# Nanobody recognition of HypA

The target is hydrogenase expression protein HypA from a Saprospirales bacterium.

Target sequence: MTAREFIQNLPSRVAPEAISGKNASFSFDLSGDDGGQFAVMVKDDKVEVVEGKPANADCEVRGNATDFMKVIRGELNPMMALFTGKIKVSNQKALMEYAKVFGLSK

Starting nanobody, numbered sequentially along the chain: QVQLQESGGGLVQAGGSLRLSCAASGTTFIFDHMGWYRQAPGKERELVAGIVSGRTKIYADSVKSRFTISRDNAKNTVYLQMNSLKPEDTAVYYCAAAWDSEPFLIYWGQGTQVTVSS

Predicted starting complex, target first:
């Protein structure tokens, strides 16, 4: 499964109760062949994904698509990825609230 | 509240040495990751050295063999010994710490200036 496929499938993978009452927007900028730029909006108990770079996301997540998928697969510890700079986050408090929703932690 | 306090920065001539210290307060738990970042003007903050997963030391290529990271768990303190300093090491140095149990939360110090003159 590619990073692109994983992100684009988030709307079908996230249970509404996991995001009940939550409202946030994220941009993912994933470099490499199977990556891309995505806007992920959490609103109205739903996750929506749109390809492209949003102007005003609450949090930007940047990294290599391969490293991102290693985190998703449990092959790379998410805090090690963040601490070593393999994954960069513009708003760590915002992402911390949604880390499980996005599959970046357990 | 967890707080990180750096010390040991300053002005030094090229070829000289400095030792940075970072003391953590507001917790008795040992961090899973501790280390040092630096940020020069106009550049992104970069990892310089870290102790990750409690014991594994990592270094940026630009500082290997010149810098040594260590920690004292009893004092909840991490150190960076910087030898053979070069003008390109000039930056604000930030202490960073994290637990695996708090995903995506890095605690940062306020930073300490290191200036290496030629």
């Amino acid at each position: 499964m590619t990073a692109r496929e994983f992100i684009q499938n988030l709307p079908s993978r996230v249970a509404p109760e996991a995001i009940s009452g939550k409202n946030a927007s994220f941009s993912f900028d994933l470099s490499g062949d199977d990556g891309g730029q995505f806007a992920v909006m959490v609103k109205d108990d739903k996750v929506e994904v749109v390809e492209g770079k949003p102007a005003n996301a609450d949090c930007e997540v940047r990294g290599n698509a391969t490293d991102f998928m290693k985190v998703i697969r449990g092959e790379l510890n998410p805090m090690m990825a963040l601490f070593t700079g393999k994954i960069k986050v513009s708003n760590q408090k915002a992402l911390m609230e949604y880390a499980k929703v996005f599959g970046l932690s357990k | 509240q967890v707080q990180l306090q750096e010390s040991g920065g300053g002005l030094v001539q090229a070829g000289g040495s400095l030792r940075l210290s970072c003391a953590a307060s507001g917790t008795t738990f040992i961090f899973d990751h501790m280390g040092w970042y630096r940020q020069a003007p106009g550049k992104e903050r970069e990892l310089v050295a870290g102790i990750v997963s409690g014991r594994t030391k990592i270094y940026a290529d630009s500082v290997k063999s010149r810098f040594t990271i260590s920690r004292d768990n009893a004092k909840n303190t991490v150190y960076l010994q910087m030898n053979s300093l070069k003008p390109e090491d000039t930056a604000v140095y930030y202490c960073a710490a994290a637990w695996d149990s708090e995903p995506f939360l890095i605690y940062w110090g306020q930073g300490t200036q290191v200036t290496v003159s030629s």

All structures and binding effects here are computed and would need experiments to confirm them.

## Round 1

Given V52I, K57R and L105F, the variant is expected to bind about as well as its parent, the starting design, which stays. In CDR2, I52 covers the target's M80 and F83 as valine does, and neither residue at 57 makes lasting contact. In CDR3, F105 keeps target M96 and adds K93.

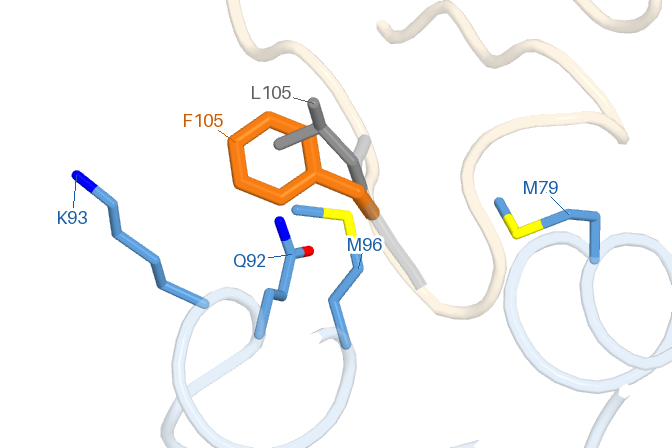
L105F beside target Q92, K93 and M96, with the old side chain gray, the new orange and the target blue. Throughout, dashed lines are the polar contacts of just the one model drawn; the text counts only contacts that most of the models share.

## Round 2

For A96F, F104V and L105I in CDR3, predicted affinity is far lower, and the parent stays. The variant has no reliable placement. The parent's F104 lies among target P78, L82, L95, A99 and L104, a hydrophobic pocket that valine probably underfills. A ring replacing the binder's A96 might also crowd target F83.

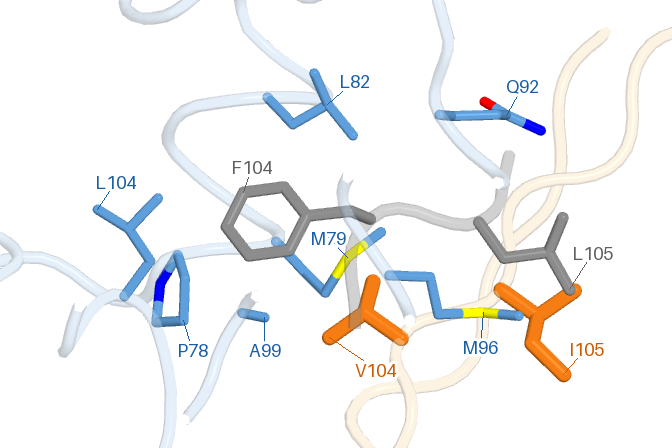
F104V and L105I overlaid on the parent's pose, near target P78, L82, M96 and A99.

## Round 3

Think of M34G, V52Y and I106Q as a large predicted downgrade, leaving the parent in place. No dependable complex emerges. The binder's I106 normally rests against target L82 and F83, a nonpolar surface likely to suit glutamine poorly. Tyrosine at 52 or lost support at 34 could also contribute.

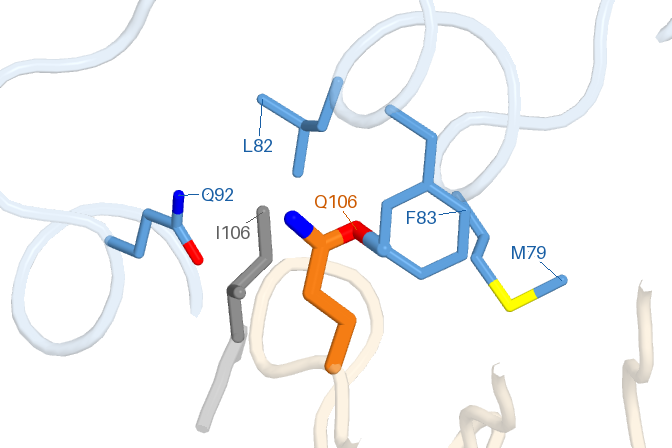
I106Q with target M79, L82, F83 and Q92.

## Round 4

Together, F104Y, L105V and I106Y amount to a large predicted loss and are dropped. The binding geometry becomes uncertain. This CDR3 stretch spans the parent's contacts with target L82, F83, M96 and A99. Tyrosine may be too bulky at 106, but no substitution is tested separately here.

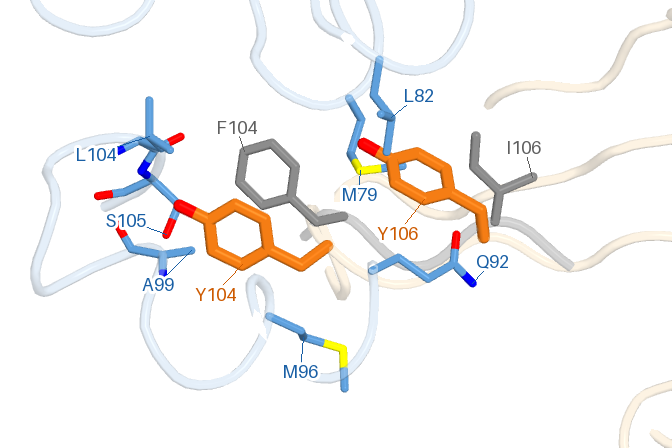
F104Y and I106Y overlaid on the parent's pose, near target L82, Q92 and A99.

## Round 5

The predicted effect of H33F and L105Y is favorable, and this variant becomes the parent. In CDR1, histidine meets only target F83, whereas F33 also reaches M79 and M80. Y105 adds target Q92 to M96, while the binder's A96 loses its packing with F83. Broader aromatic coverage plausibly helps, though the credit cannot be divided.

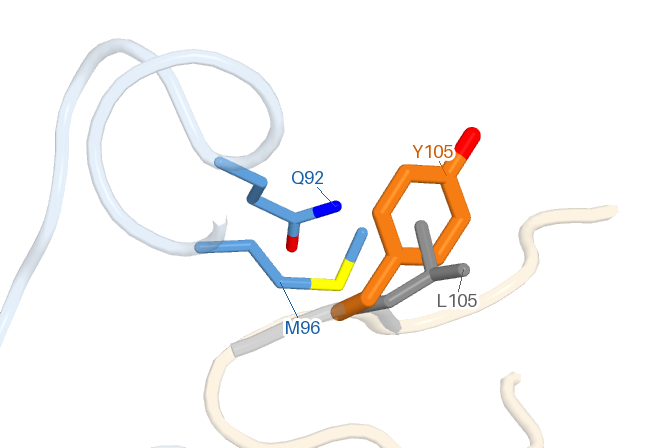
L105Y with target Q92 and M96.

## Round 6

Against the parent, F33Y, M34I and P103T likely win on binding, and all are carried forward. Y33 preserves the ring's packing and adds a hydrogen bond to target N77, a plausible source of the gain. Residue 34 still only grazes target F83. T103 gives up proline's contacts with target P78 and S105 and just brushes M96.

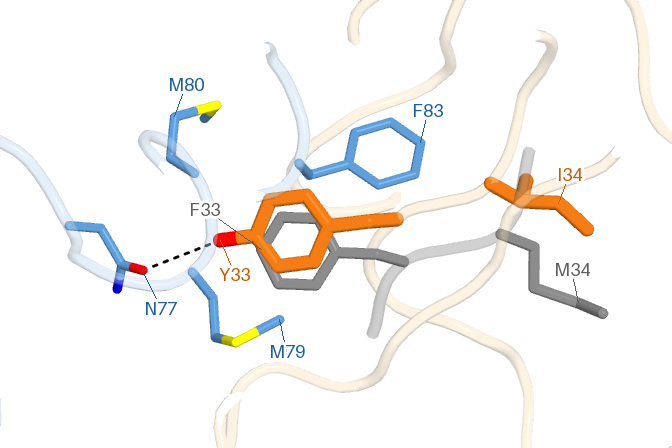
F33Y and M34I with target N77, M79, M80 and F83.

## Round 7

Given F104Y alone, the variant is expected to match the parent, which is retained. Tyrosine stays in the pocket, trades target L95 for M79 and hydrogen-bonds to the backbone of target L104. That bond may merely repay the cost of taking a hydroxyl out of water.

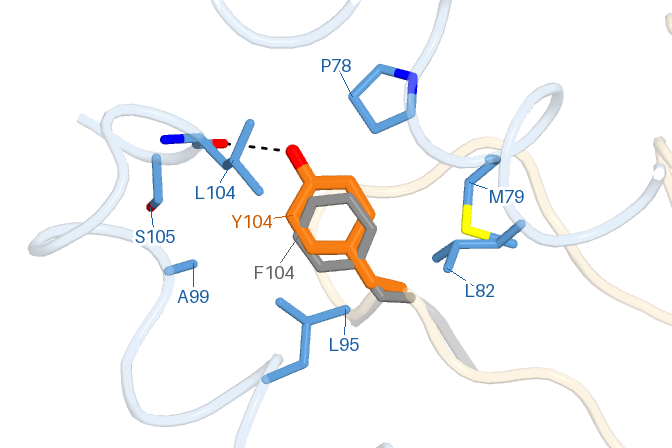
F104Y among target P78, M79, L82, L95, A99 and L104.

## Round 8

With Y33H, I34M and V52I, predicted affinity is lower, so the parent stands. H33 loses both the bond to target N77 and the packing with M79, probably a real cost. I52 extends to target T84 and the binder's A96 regains F83, apparently without compensating. Residue 34 remains peripheral.

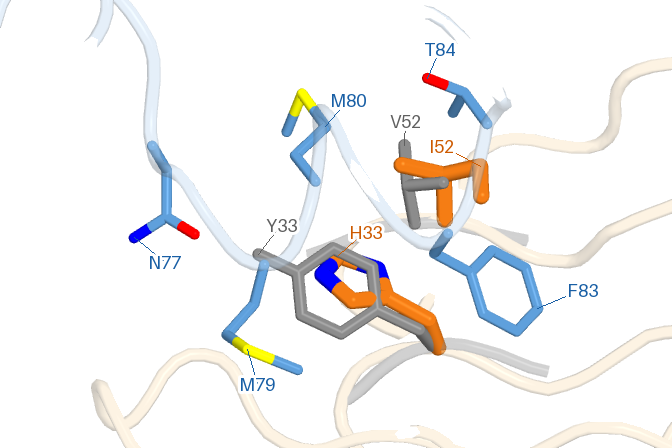
Y33H and V52I with target N77, M79, M80, F83 and T84.

## Round 9

Y33R is a large downgrade to predicted binding and is discarded. Arginine keeps tyrosine's partners, bonding to target N77 and lying against M79, M80 and F83, but the binder's D100 loses its own bond to N77. A flexible, charged chain probably suits this greasy patch less well than a ring, even with the same neighbors.

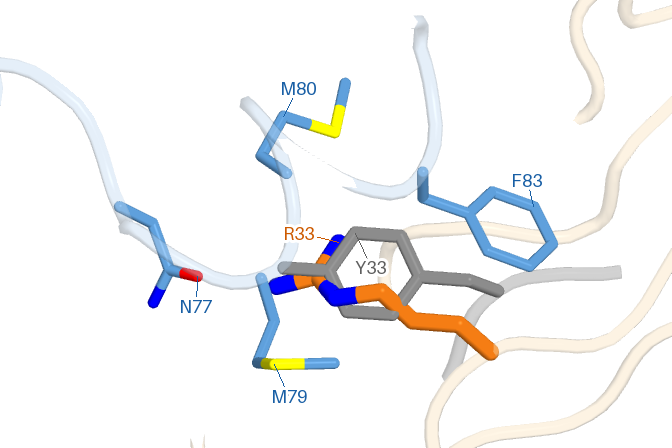
Y33R with target N77, M79, M80 and F83.

## Round 10

Taken together, F29S, R55G and F104Y are a predicted gain and define the new parent. Y104 bonds to the backbone of target L104, this time keeping L95. Positions 29 in CDR1 and 55 in CDR2 make no persistent contact before or after. Since F104Y alone is neutral, they may contribute indirectly, perhaps through loop shape.

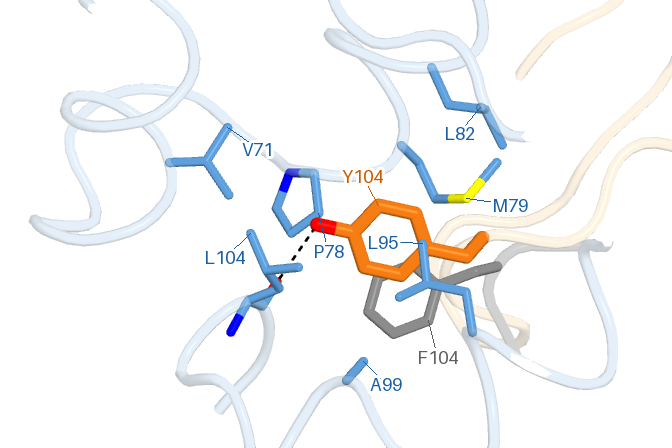
F104Y among target P78, L82, L95, A99 and L104.

## Round 11

The computed effect of Y33N and T103P is strongly unfavorable, and the parent is kept. The variant finds no trustworthy pose. Proline at 103 is tolerated in earlier parents, so suspicion falls on N33, probably too short and polar to cover target M79, M80 and F83.

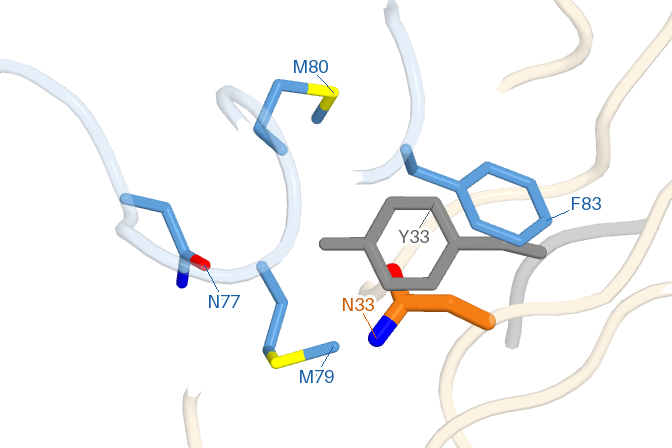
Y33N with target N77, M79, M80 and F83.

## Round 12

Against the parent, E102V likely wins on binding and is adopted. The CDR3 glutamate only skims target M79; valine skims M96 as well, while the binder's Y104 loses target L82. Such light contacts explain little, but removing a charge beside methionines may make the interface easier to dehydrate.

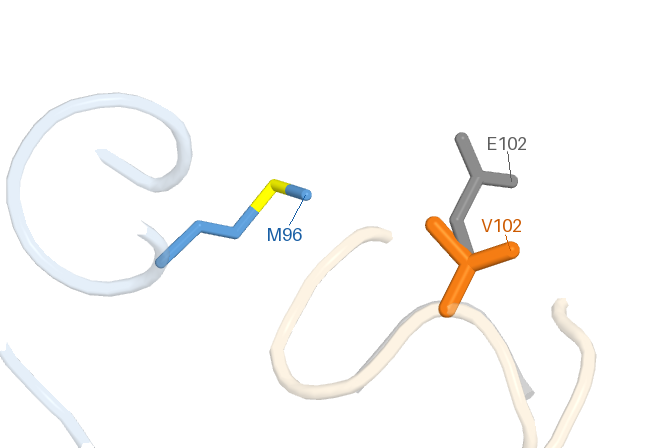
E102V near target M96.

## Round 13

Given W99Y, V102L and I106T, the variant is expected to fall far short of the parent, which remains. T106 hydrogen-bonds to target Q92 but surrenders isoleucine's packing with L82 and F83, the likeliest cost. Residues 99 and 102 stay marginal. Nearby, the binder's T103, Y104 and Y105 lose target P78, L95 and Q92 respectively, despite new contacts elsewhere.

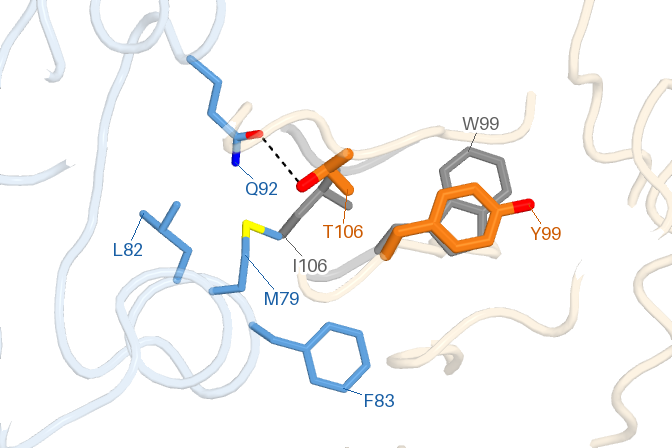
I106T and W99Y with target M79, L82, F83 and Q92.

## Round 14

For the reversions I34M and G55R, predicted affinity is far lower, and neither is kept. Residue 34 still grazes target F83, and 55 has no stable partner. Elsewhere, framework L47 shifts from target F83 to T84, and the binder's T103 and Y105 lose target P78 and K93. These shifts suggest an indirect effect but do not explain its size.

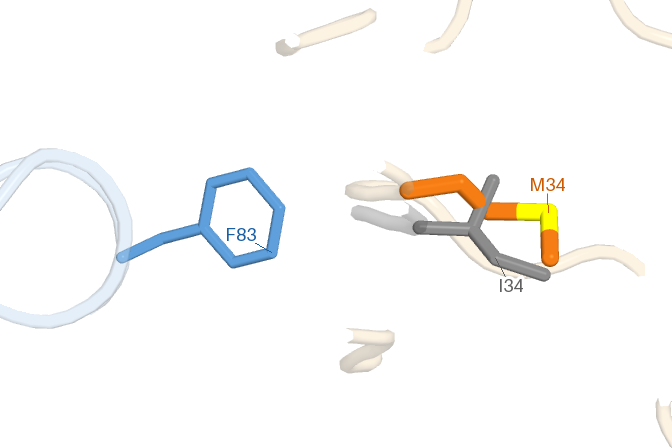
I34M near target F83.

## Round 15

Think of G35R, A96W and D100V as a large predicted downgrade, so the parent continues. No pose is convincing. The binder's small G35 and A96 sit at the edge of target F83, where large replacements may deny its ring room. Valine also cannot reproduce D100's hydrogen bond to target N77.

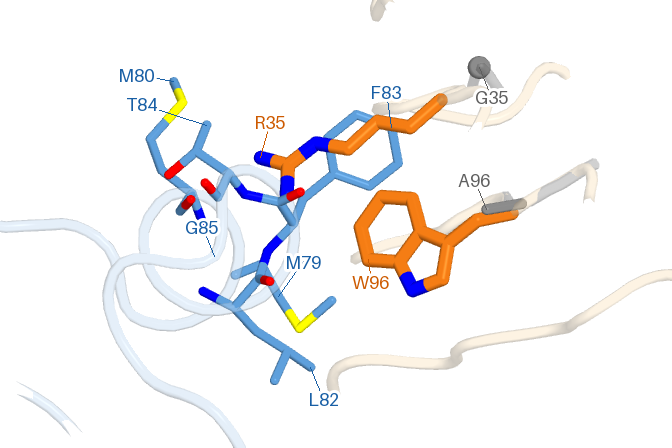
G35R and A96W overlaid on the parent's pose, near target L82, F83 and T84.

## Round 16

The pair G35R and D100Y is a large predicted loss and is set aside. Placement is again unreliable, even with the binder's A96 intact. Crowding of target F83 by arginine and loss of the aspartate that bonds to target N77 each fit both this round and the preceding one.

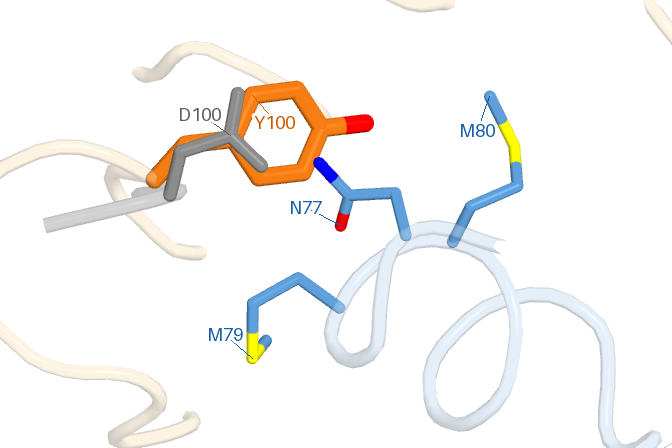
D100Y overlaid on the parent's pose, near target N77, M79 and M80.

## Round 17

The predicted effect of I30T, Y104F and Y105F is unfavorable, and the parent holds. F104 regains target L82 but loses the backbone bond to target L104, while F105 loses K93. Residue 30 in CDR1 has no lasting contact either way. The hydroxyls may help jointly, although the one at 104 is neutral when tested alone.

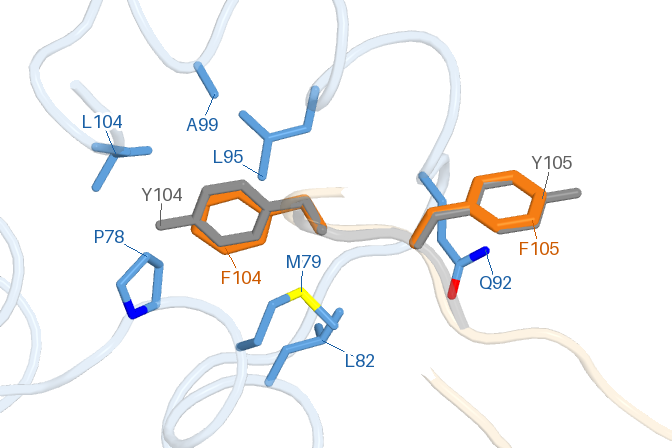
Y104F and Y105F with target L82, Q92, L95, A99 and L104.

## The resulting design

The best design comes from round 12 and is predicted to bind far better than the start, with a confidently modelled interface. It carries F29S, H33Y, M34I, R55G, E102V, P103T, F104Y and L105Y.

Final sequence: QVQLQESGGGLVQAGGSLRLSCAASGTTSIFDYIGWYRQAPGKERELVAGIVSGGTKIYADSVKSRFTISRDNAKNTVYLQMNSLKPEDTAVYYCAAAWDSVTYYIYWGQGTQVTVSS

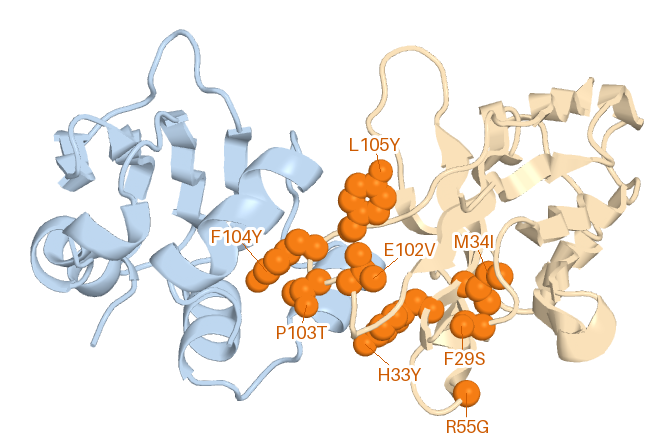
The final complex, with the target pale blue, the binder pale orange and side chains that differ from the start as orange spheres.

## What this target wants

The predictions favor hydrophobic coverage of the target's helical face around F83, edged with hydrogen bonds. On the binder, they favor tyrosine at 33, covering target M79, M80 and F83 while bonding to N77, which D100 also engages. Position 104 suits phenylalanine or tyrosine in the pocket around target P78, L95 and A99. Position 105 suits tyrosine along target Q92, K93 and M96, and 106 suits isoleucine against L82 and F83.

Binder V52 adds nonpolar contact, and the framework participates: L47 meets target F83, Y37 bonds to its backbone, and E44 pairs with target R62. Valine is preferred to glutamate at 102, and I34 with G55 is worth retaining despite little direct contact.

The predictions argue against arginine at 33 and, from combined substitutions only, against short polar residues at 33, a small side chain at 104, polar or bulky residues at 106, bulk at 35 or 96, and replacing D100.